# Nanobody variants against a BrnT family toxin

The target is a bacterial BrnT family toxin: MMNWAQIAGFDWNEGNSRKNSEKHSVGQSEAEAIFFNEPLLVLEDSKHSQTEARLHALGETDDARLLHITFTLRHNDTLIRVISARDMHRKERAVYEQVKKDS

The starting nanobody, numbered sequentially along its chain, is: QVQLVESGGGLVQAGGSLRLSCAASGSSISTYVMGWYRQAPGKQRELVAAIVVDGKTGYGDFVKGRFTISRGNAKNTVYLQMNSLSVEDTAVYYCAAKEGDRPPAPYQYWGQGTQVTVSS

In silico complex, binder last:
Amino acid sequence: MMNWAQIAGFDWNEGNSRKNSEKHSVGQSEAEAIFFNEPLLVLEDSKHSQTEARLHALGETDDARLLHITFTLRHNDTLIRVISARDMHRKERAVYEQVKKDS
Amino acid sequence: QVQLVESGGGLVQAGGSLRLSCAASGSSISTYVMGWYRQAPGKQRELVAAIVVDGKTGYGDFVKGRFTISRGNAKNTVYLQMNSLSVEDTAVYYCAAKEGDRPPAPYQYWGQGTQVTVSS
Repeated sequence: MMNWAQIAGFDWNEGNSRKNSEKHSVGQSEAEAIFFNEPLLVLEDSKHSQTEARLHALGETDDARLLHITFTLRHNDTLIRVISARDMHRKERAVYEQVKKDS
Repeated sequence: QVQLVESGGGLVQAGGSLRLSCAASGSSISTYVMGWYRQAPGKQRELVAAIVVDGKTGYGDFVKGRFTISRGNAKNTVYLQMNSLSVEDTAVYYCAAKEGDRPPAPYQYWGQGTQVTVSS
């Protein structure tokens, strides 16, 4: 479903950058890092299907921090817009660790 | 490896236009994702425009239709046409390239930058 070859970067402004830093202590480069690292688990969120699909990523930073990121795609699906970035919850971590074992 | 050299920057009055060029050497840019970034003093580097391998383009929200990225594969050059410039567009503009792989990768190659200064 995701065409990763079409992703050219990230759509940041003060609204999404400051929110995640202040609320969850996740920096902009930290959030970006999970998209560069494997494994990356991506699921669609049908609850926000009106105008923009929302997606959820489970991934790992360069320092092995495990993050859950809610994001959407902007500008012809070329830019990732991070909506929320936080540490994984216990259930999410269990799922992610199993994916790592099967890789 | 690819080497990137920007040109076309300079001083321009608000409302004016500039066209930036990024000449690439060492490899063909036809297989790279190409981007323009900018950085003003004291600010974070931010994406201005990008063009992916199949030609789709993306722009930072602040662009608001004023800028256009294009790629001339025959000249191995990427362009940024900037119209309706304002003082807020004053920055060093950098050309960048990355391989168009899956999963996404950070930009690996960067030019030295070209200064754009917009006067009121």

All structures and binding changes here come from computation, and none is measured.

1. Would V52I and G58Y, both in CDR2 of the starting binder, disrupt binding? Yes, predicted binding is severely disrupted. Binder V52 rests against target Q6 and A8, while G58 grazes target H75 and T78. The variant cannot be placed reliably. Added bulk may be responsible, but neither mutation can be singled out. The starting design remains the current lead.

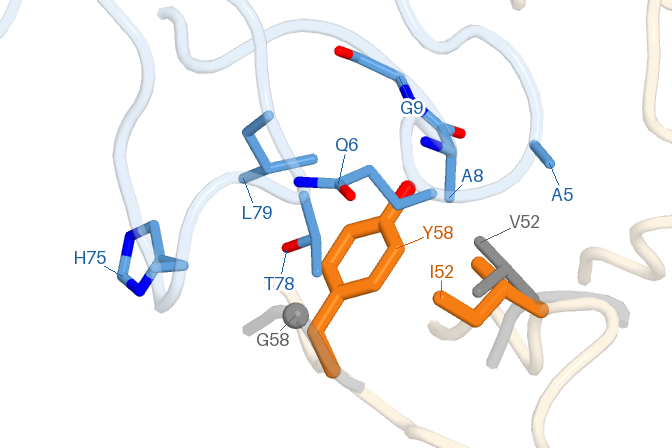
V52I and G58Y near target Q6, A8, H75 and T78, with old side chains gray, new ones orange and target residues blue. Here and below, any dashes link polar atoms that lie close in one sampled model; the text goes by what most predictions agree on, which may be fewer bonds.

2. How would binding shift if the binder took on V33I in CDR1? It is predicted to strengthen. Both side chains lie against target A8, although binder V52 loses its own contact with that alanine. Isoleucine keeps valine's branch near the backbone and adds a carbon, perhaps filling the space more snugly. V33I joins the current lead.

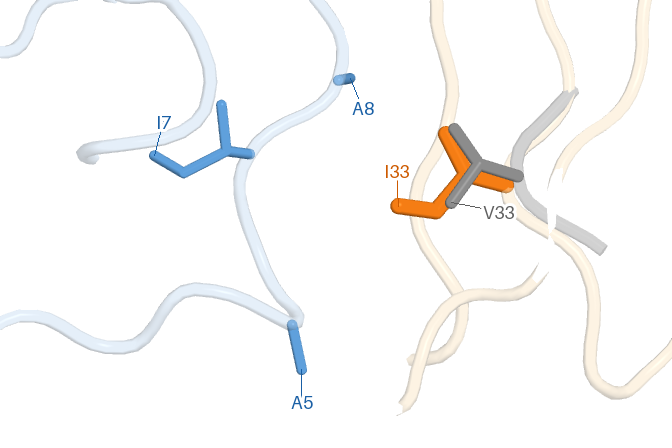
V33I beside target A5, I7 and A8.

3. Do A50Y and T57L in CDR2 push affinity up or down? Down, by prediction. Binder A50 only brushes target A8, whereas tyrosine meets target A8, T78 and L79 and hydrogen-bonds to T78. Binder position 57 goes from faint contacts to none that persist. Meanwhile, binder L47 leaves target L79, and binder Y59 loses its backbone hydrogen bond to target H75. These losses may outweigh the gains, and the pair is dropped.

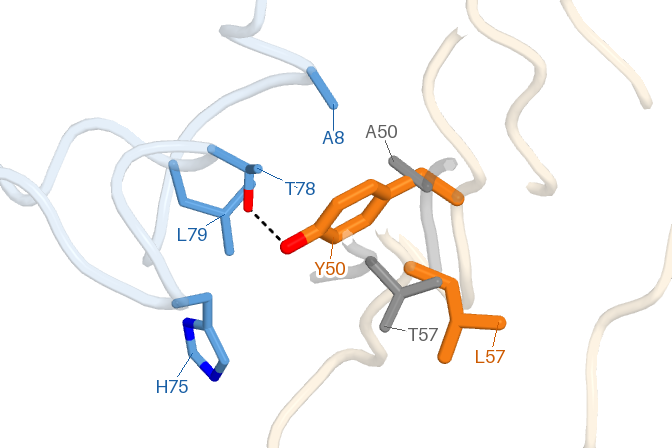
A50Y and T57L with target A8, H75, T78 and L79.

4. Does binding survive I33L intact? No, modelled binding weakens sharply. Leucine still meets target A8, and binder framework residue D61 even gains a hydrogen bond to target N13, so the contacts do not explain the loss. Leucine branches farther from the backbone, which may fit less well. I33 stays.

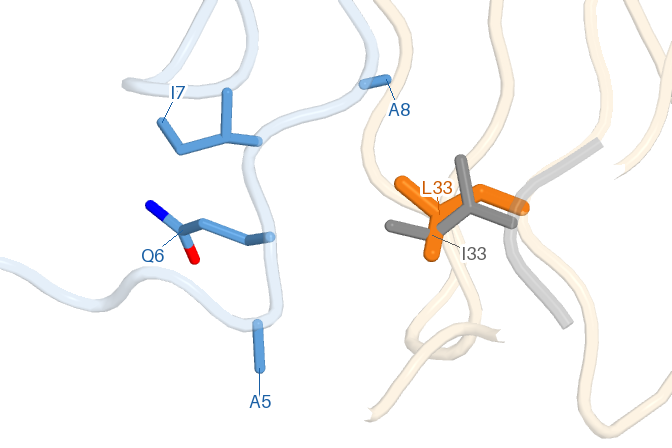
I33L beside target A5, Q6, I7 and A8.

5. Suppose A105V were present in CDR3. Would this be a poorer binder? No, it is predicted to be about as good as before. Either residue only skims target F36, so the extra hydrophobic surface seems to go unused. The current lead keeps A105.

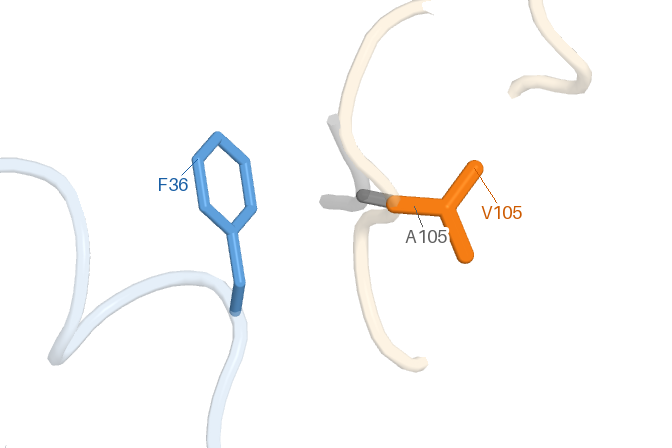
A105V near target F36.

6. Would K98H in CDR3 disrupt binding? Yes, computed binding falls steeply. Binder K98 hydrogen-bonds to the backbone of target I7, while histidine holds no lasting contact, probably because it lacks lysine's reach. New contacts from binder V52 and P104 to target A8, and from binder A105 to target F36, do not compensate. K98 stays.

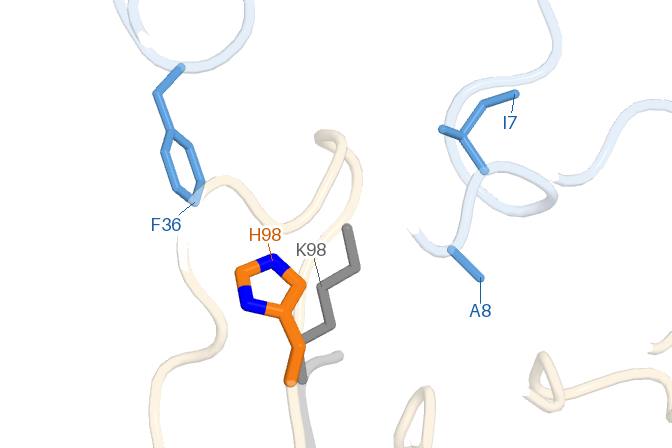
K98H with target I7, A8 and F36.

7. How would binding shift with P104G in CDR3? It is expected to weaken. The binder's proline sits against target W4 and F36, whereas glycine only grazes target I7, F10 and F36. Binder P103 picks up target W4, but removing the ring at 104 probably leaves aromatic surface uncovered and loosens the loop. P104 is retained.

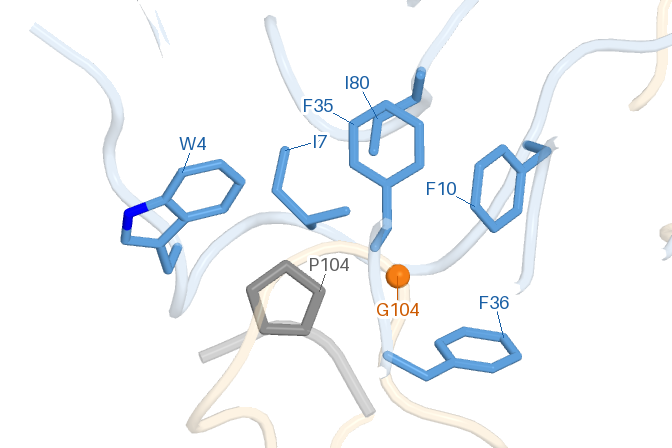
P104G among target W4, I7, F10 and F36.

8. Do G58A and A105R move affinity up or down? Neither way, the model suggests. Alanine firms up the binder's faint contacts with target H75 and L79, while arginine remains at the fringe of target F36. Further contacts appear with target Q6, T78 and E38, yet bring no clear net benefit. Neither mutation is kept.

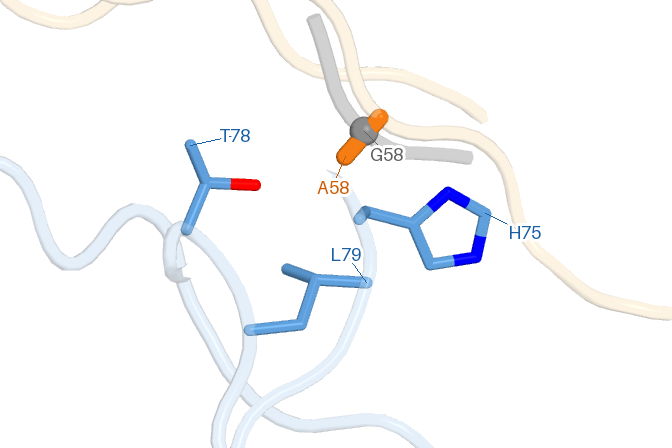
G58A beside target H75, T78 and L79.

9. Does binding survive G58S with P104F intact? No, it is predicted to weaken greatly. Serine adds a hydrogen bond to target T78, but binder Y59 loses its bond to target H75, and binder D61 approaches the similarly negative target D11. Phenylalanine keeps target W4 but trades F36 for F35, L40 and I80. Either mutation could be unsettling the fit, and both are dropped.

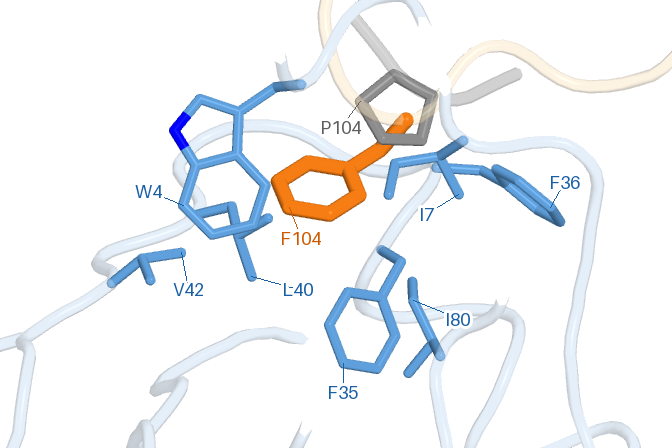
P104F among target W4, F35, F36, L40 and I80.

10. Suppose CDR3 carried D101T and P103E. Would the binder be poorer? No, it is predicted to be better. Binder D101 hardly reaches target A5, whereas T101 forms a backbone-to-backbone hydrogen bond with it. Binder position 103 exchanges a glancing contact with target W4 for a negative charge near target E38, normally unfavorable. The new bond may outweigh that repulsion, though this trial cannot separate the mutations. Both enter the current lead.

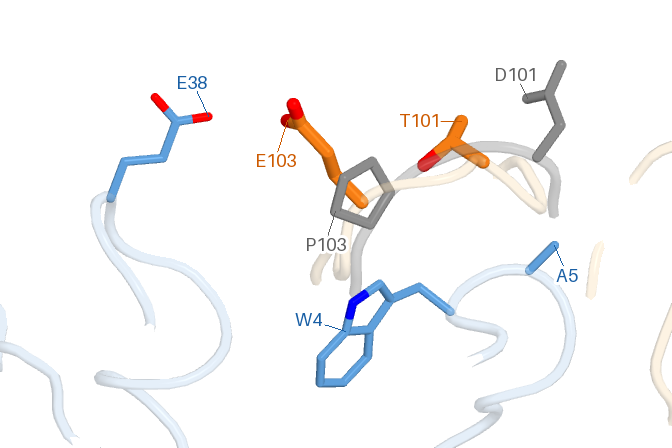
D101T and P103E with target W4, A5 and E38.

11. Would P104I disrupt binding? Yes, modelled binding weakens. In the current lead, P104 nestles against target W4, F35 and F36. Isoleucine keeps these partners and adds target I7, so lost contacts are not the explanation. Proline's compact shape or its restraint on the backbone may matter more, and it stays.

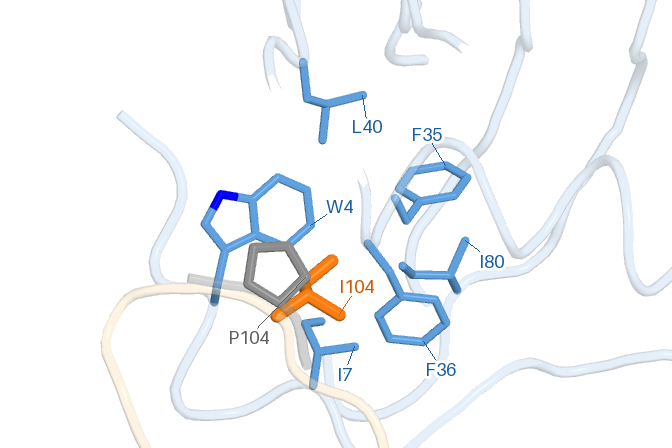
P104I among target W4, I7, F35 and F36.

12. How would binding shift if the binder took on I33W and T101I? It is expected to weaken drastically. Binder I33 meets target A8 and binder T101 bonds to target A5, but no dependable arrangement emerges for the variant. Tryptophan may be too large for position 33, although T101I could contribute. The current lead stands.

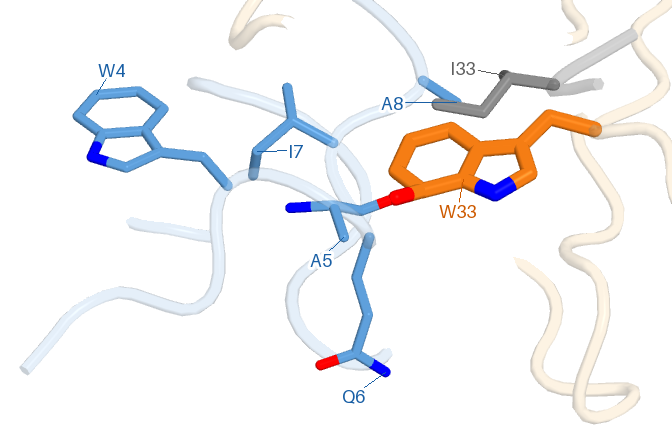
I33W near target W4, A5, Q6, I7 and A8.

13. Would T101W with P104W push affinity up or down? Far down, by prediction. These large rings replace the binder residues that engage target A5 and the aromatic patch of W4, F35 and F36. Crowding is plausible, but the variant's placement is too uncertain to show it. Neither mutation is carried forward.

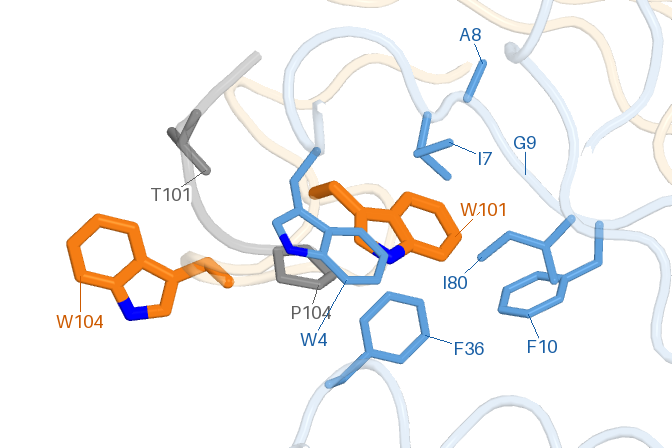
T101W and P104W, with the variant laid onto the earlier design's pose, near target W4, I7, F10 and F36.

14. Does binding survive Y107Q in CDR3 intact? No, computed binding drops sharply. Binder Y107 both covers target A8 and hydrogen-bonds to its backbone, and with glutamine the model finds no convincing complex. Glutamine can form hydrogen bonds, but probably lacks the reach and flat surface to do both jobs. Y107 stays.

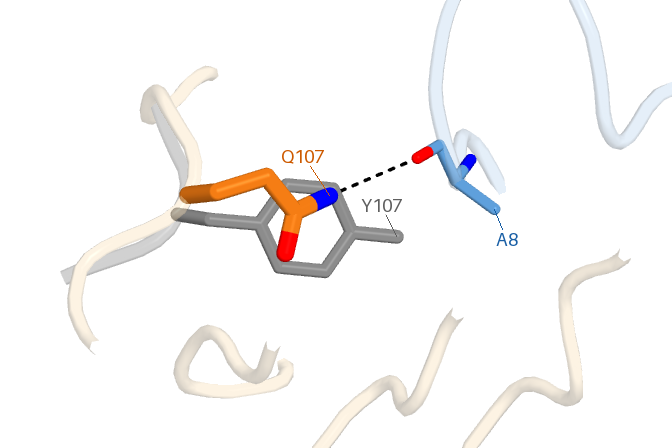
Y107Q beside target A8.

15. Suppose A50F and P104Y were present. Would this be a poorer binder? Yes, a poorer one is predicted. The binder docks differently: position 50 moves from the edge of target A8 onto N3 and A5, while position 104 keeps target W4 but swaps F35 and F36 for L40 and V42. The original arrangement may not accommodate the larger rings. The current lead is unchanged.

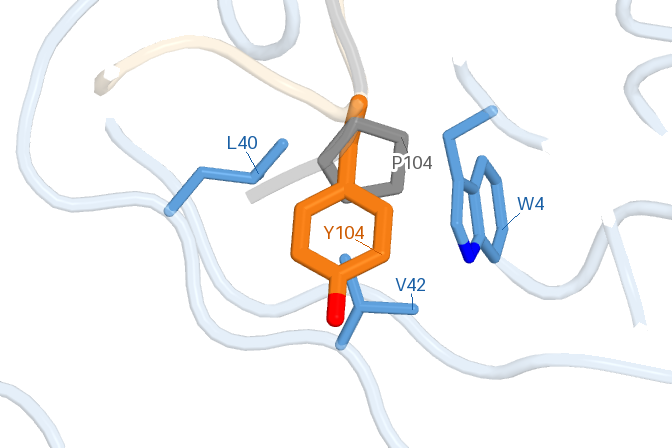
P104Y, with the old binder laid onto the new pose, near target W4, L40 and V42.

16. Would G100P and R102T in CDR3 disrupt binding? No, they enhance predicted binding. Proline settles against target A5, which glycine only skirts, while binder position 102 stays marginal to target W4. Added contact and a stiffer loop could explain the gain, though neither mutation is tested alone. Both join the current lead.

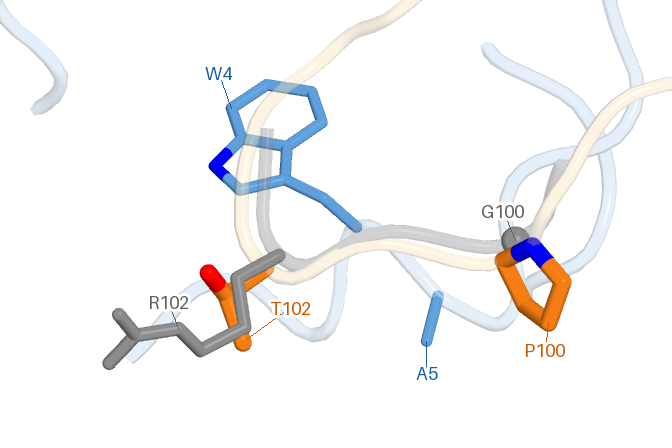
G100P and R102T beside target W4 and A5.

17. How would binding shift with I33F and P104M? It is predicted to weaken greatly. Phenylalanine spreads from target A8 onto A5, Q6 and I7, methionine adds target I7, F10 and I80, and binder D61 gains a salt bridge to target R81. However, binder P100 and T101 both lose hold of target A5, suggesting that the larger side chains displace CDR3. The pair is dropped.

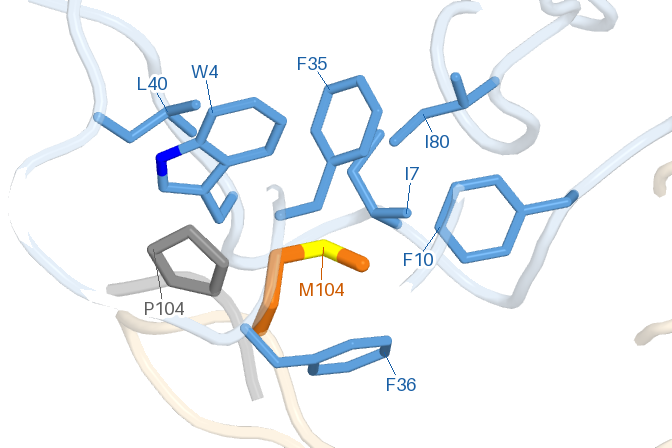
P104M among target W4, I7, F10, F35, F36 and I80.

18. Do V52A and Y107Q send affinity up or down? Steeply down, in the model. Binder V52 lies against target Q6 and T78, and binder Y107 grips target A8; the variant has no trustworthy placement. Y107Q is very damaging alone in trial 14 and may suffice here, leaving the effect of V52A unknown. Neither is kept.

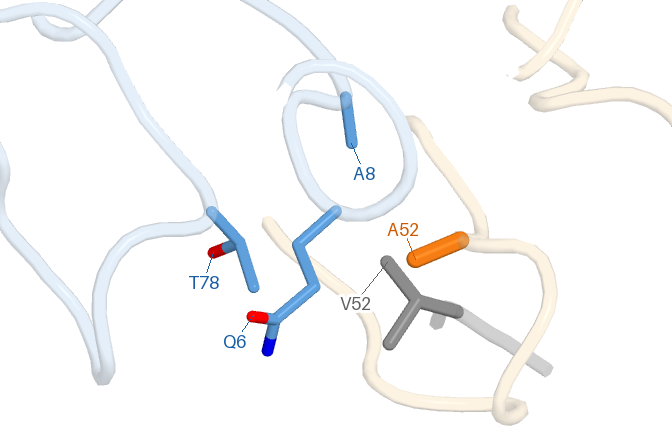
V52A near target Q6, A8 and T78.

The best design overall comes from trial 16 and carries V33I, G100P, D101T, R102T and P103E. It is predicted to bind far better than the start, with moderate confidence in its modelled interface: QVQLVESGGGLVQAGGSLRLSCAASGSSISTYIMGWYRQAPGKQRELVAAIVVDGKTGYGDFVKGRFTISRGNAKNTVYLQMNSLSVEDTAVYYCAAKEPTTEPAPYQYWGQGTQVTVSS

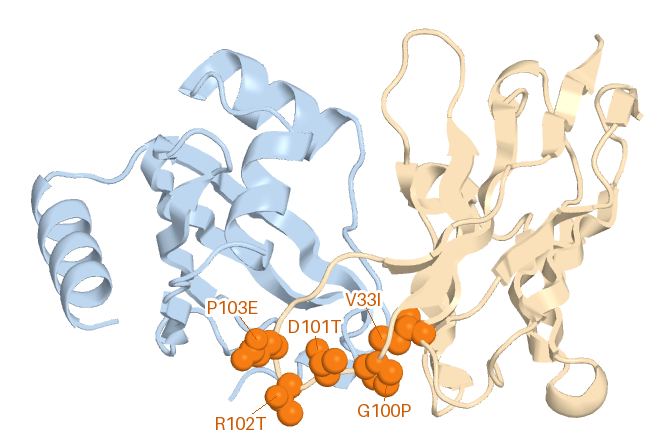
The final complex, with the target pale blue, the binder pale orange and side chains that differ from the start as orange spheres.

The predictions favor a binder that follows the target closely from A5 to A8. That means isoleucine at binder position 33 against target A8, a long lysine at 98 reaching the backbone of target I7, and tyrosine at 107 both covering and hydrogen-bonding to target A8. Binder P100 and T101 engage target A5, though each is favored only as part of a pair of mutations. Against target W4, F35 and F36, the preferred residue is a compact, rigid proline at 104, with binder P106 alongside.

Around this core, the model places binder V52 and D54 at target Q6, binder L47 on target L79, and the backbone of binder Y59 at target H75. Binder position 105 appears tolerant. The predictions argue against leucine at 33, replacing K98, P104 or Y107, and combinations that put large aromatic rings at 33, 50, 58 or 104, even when these add contacts.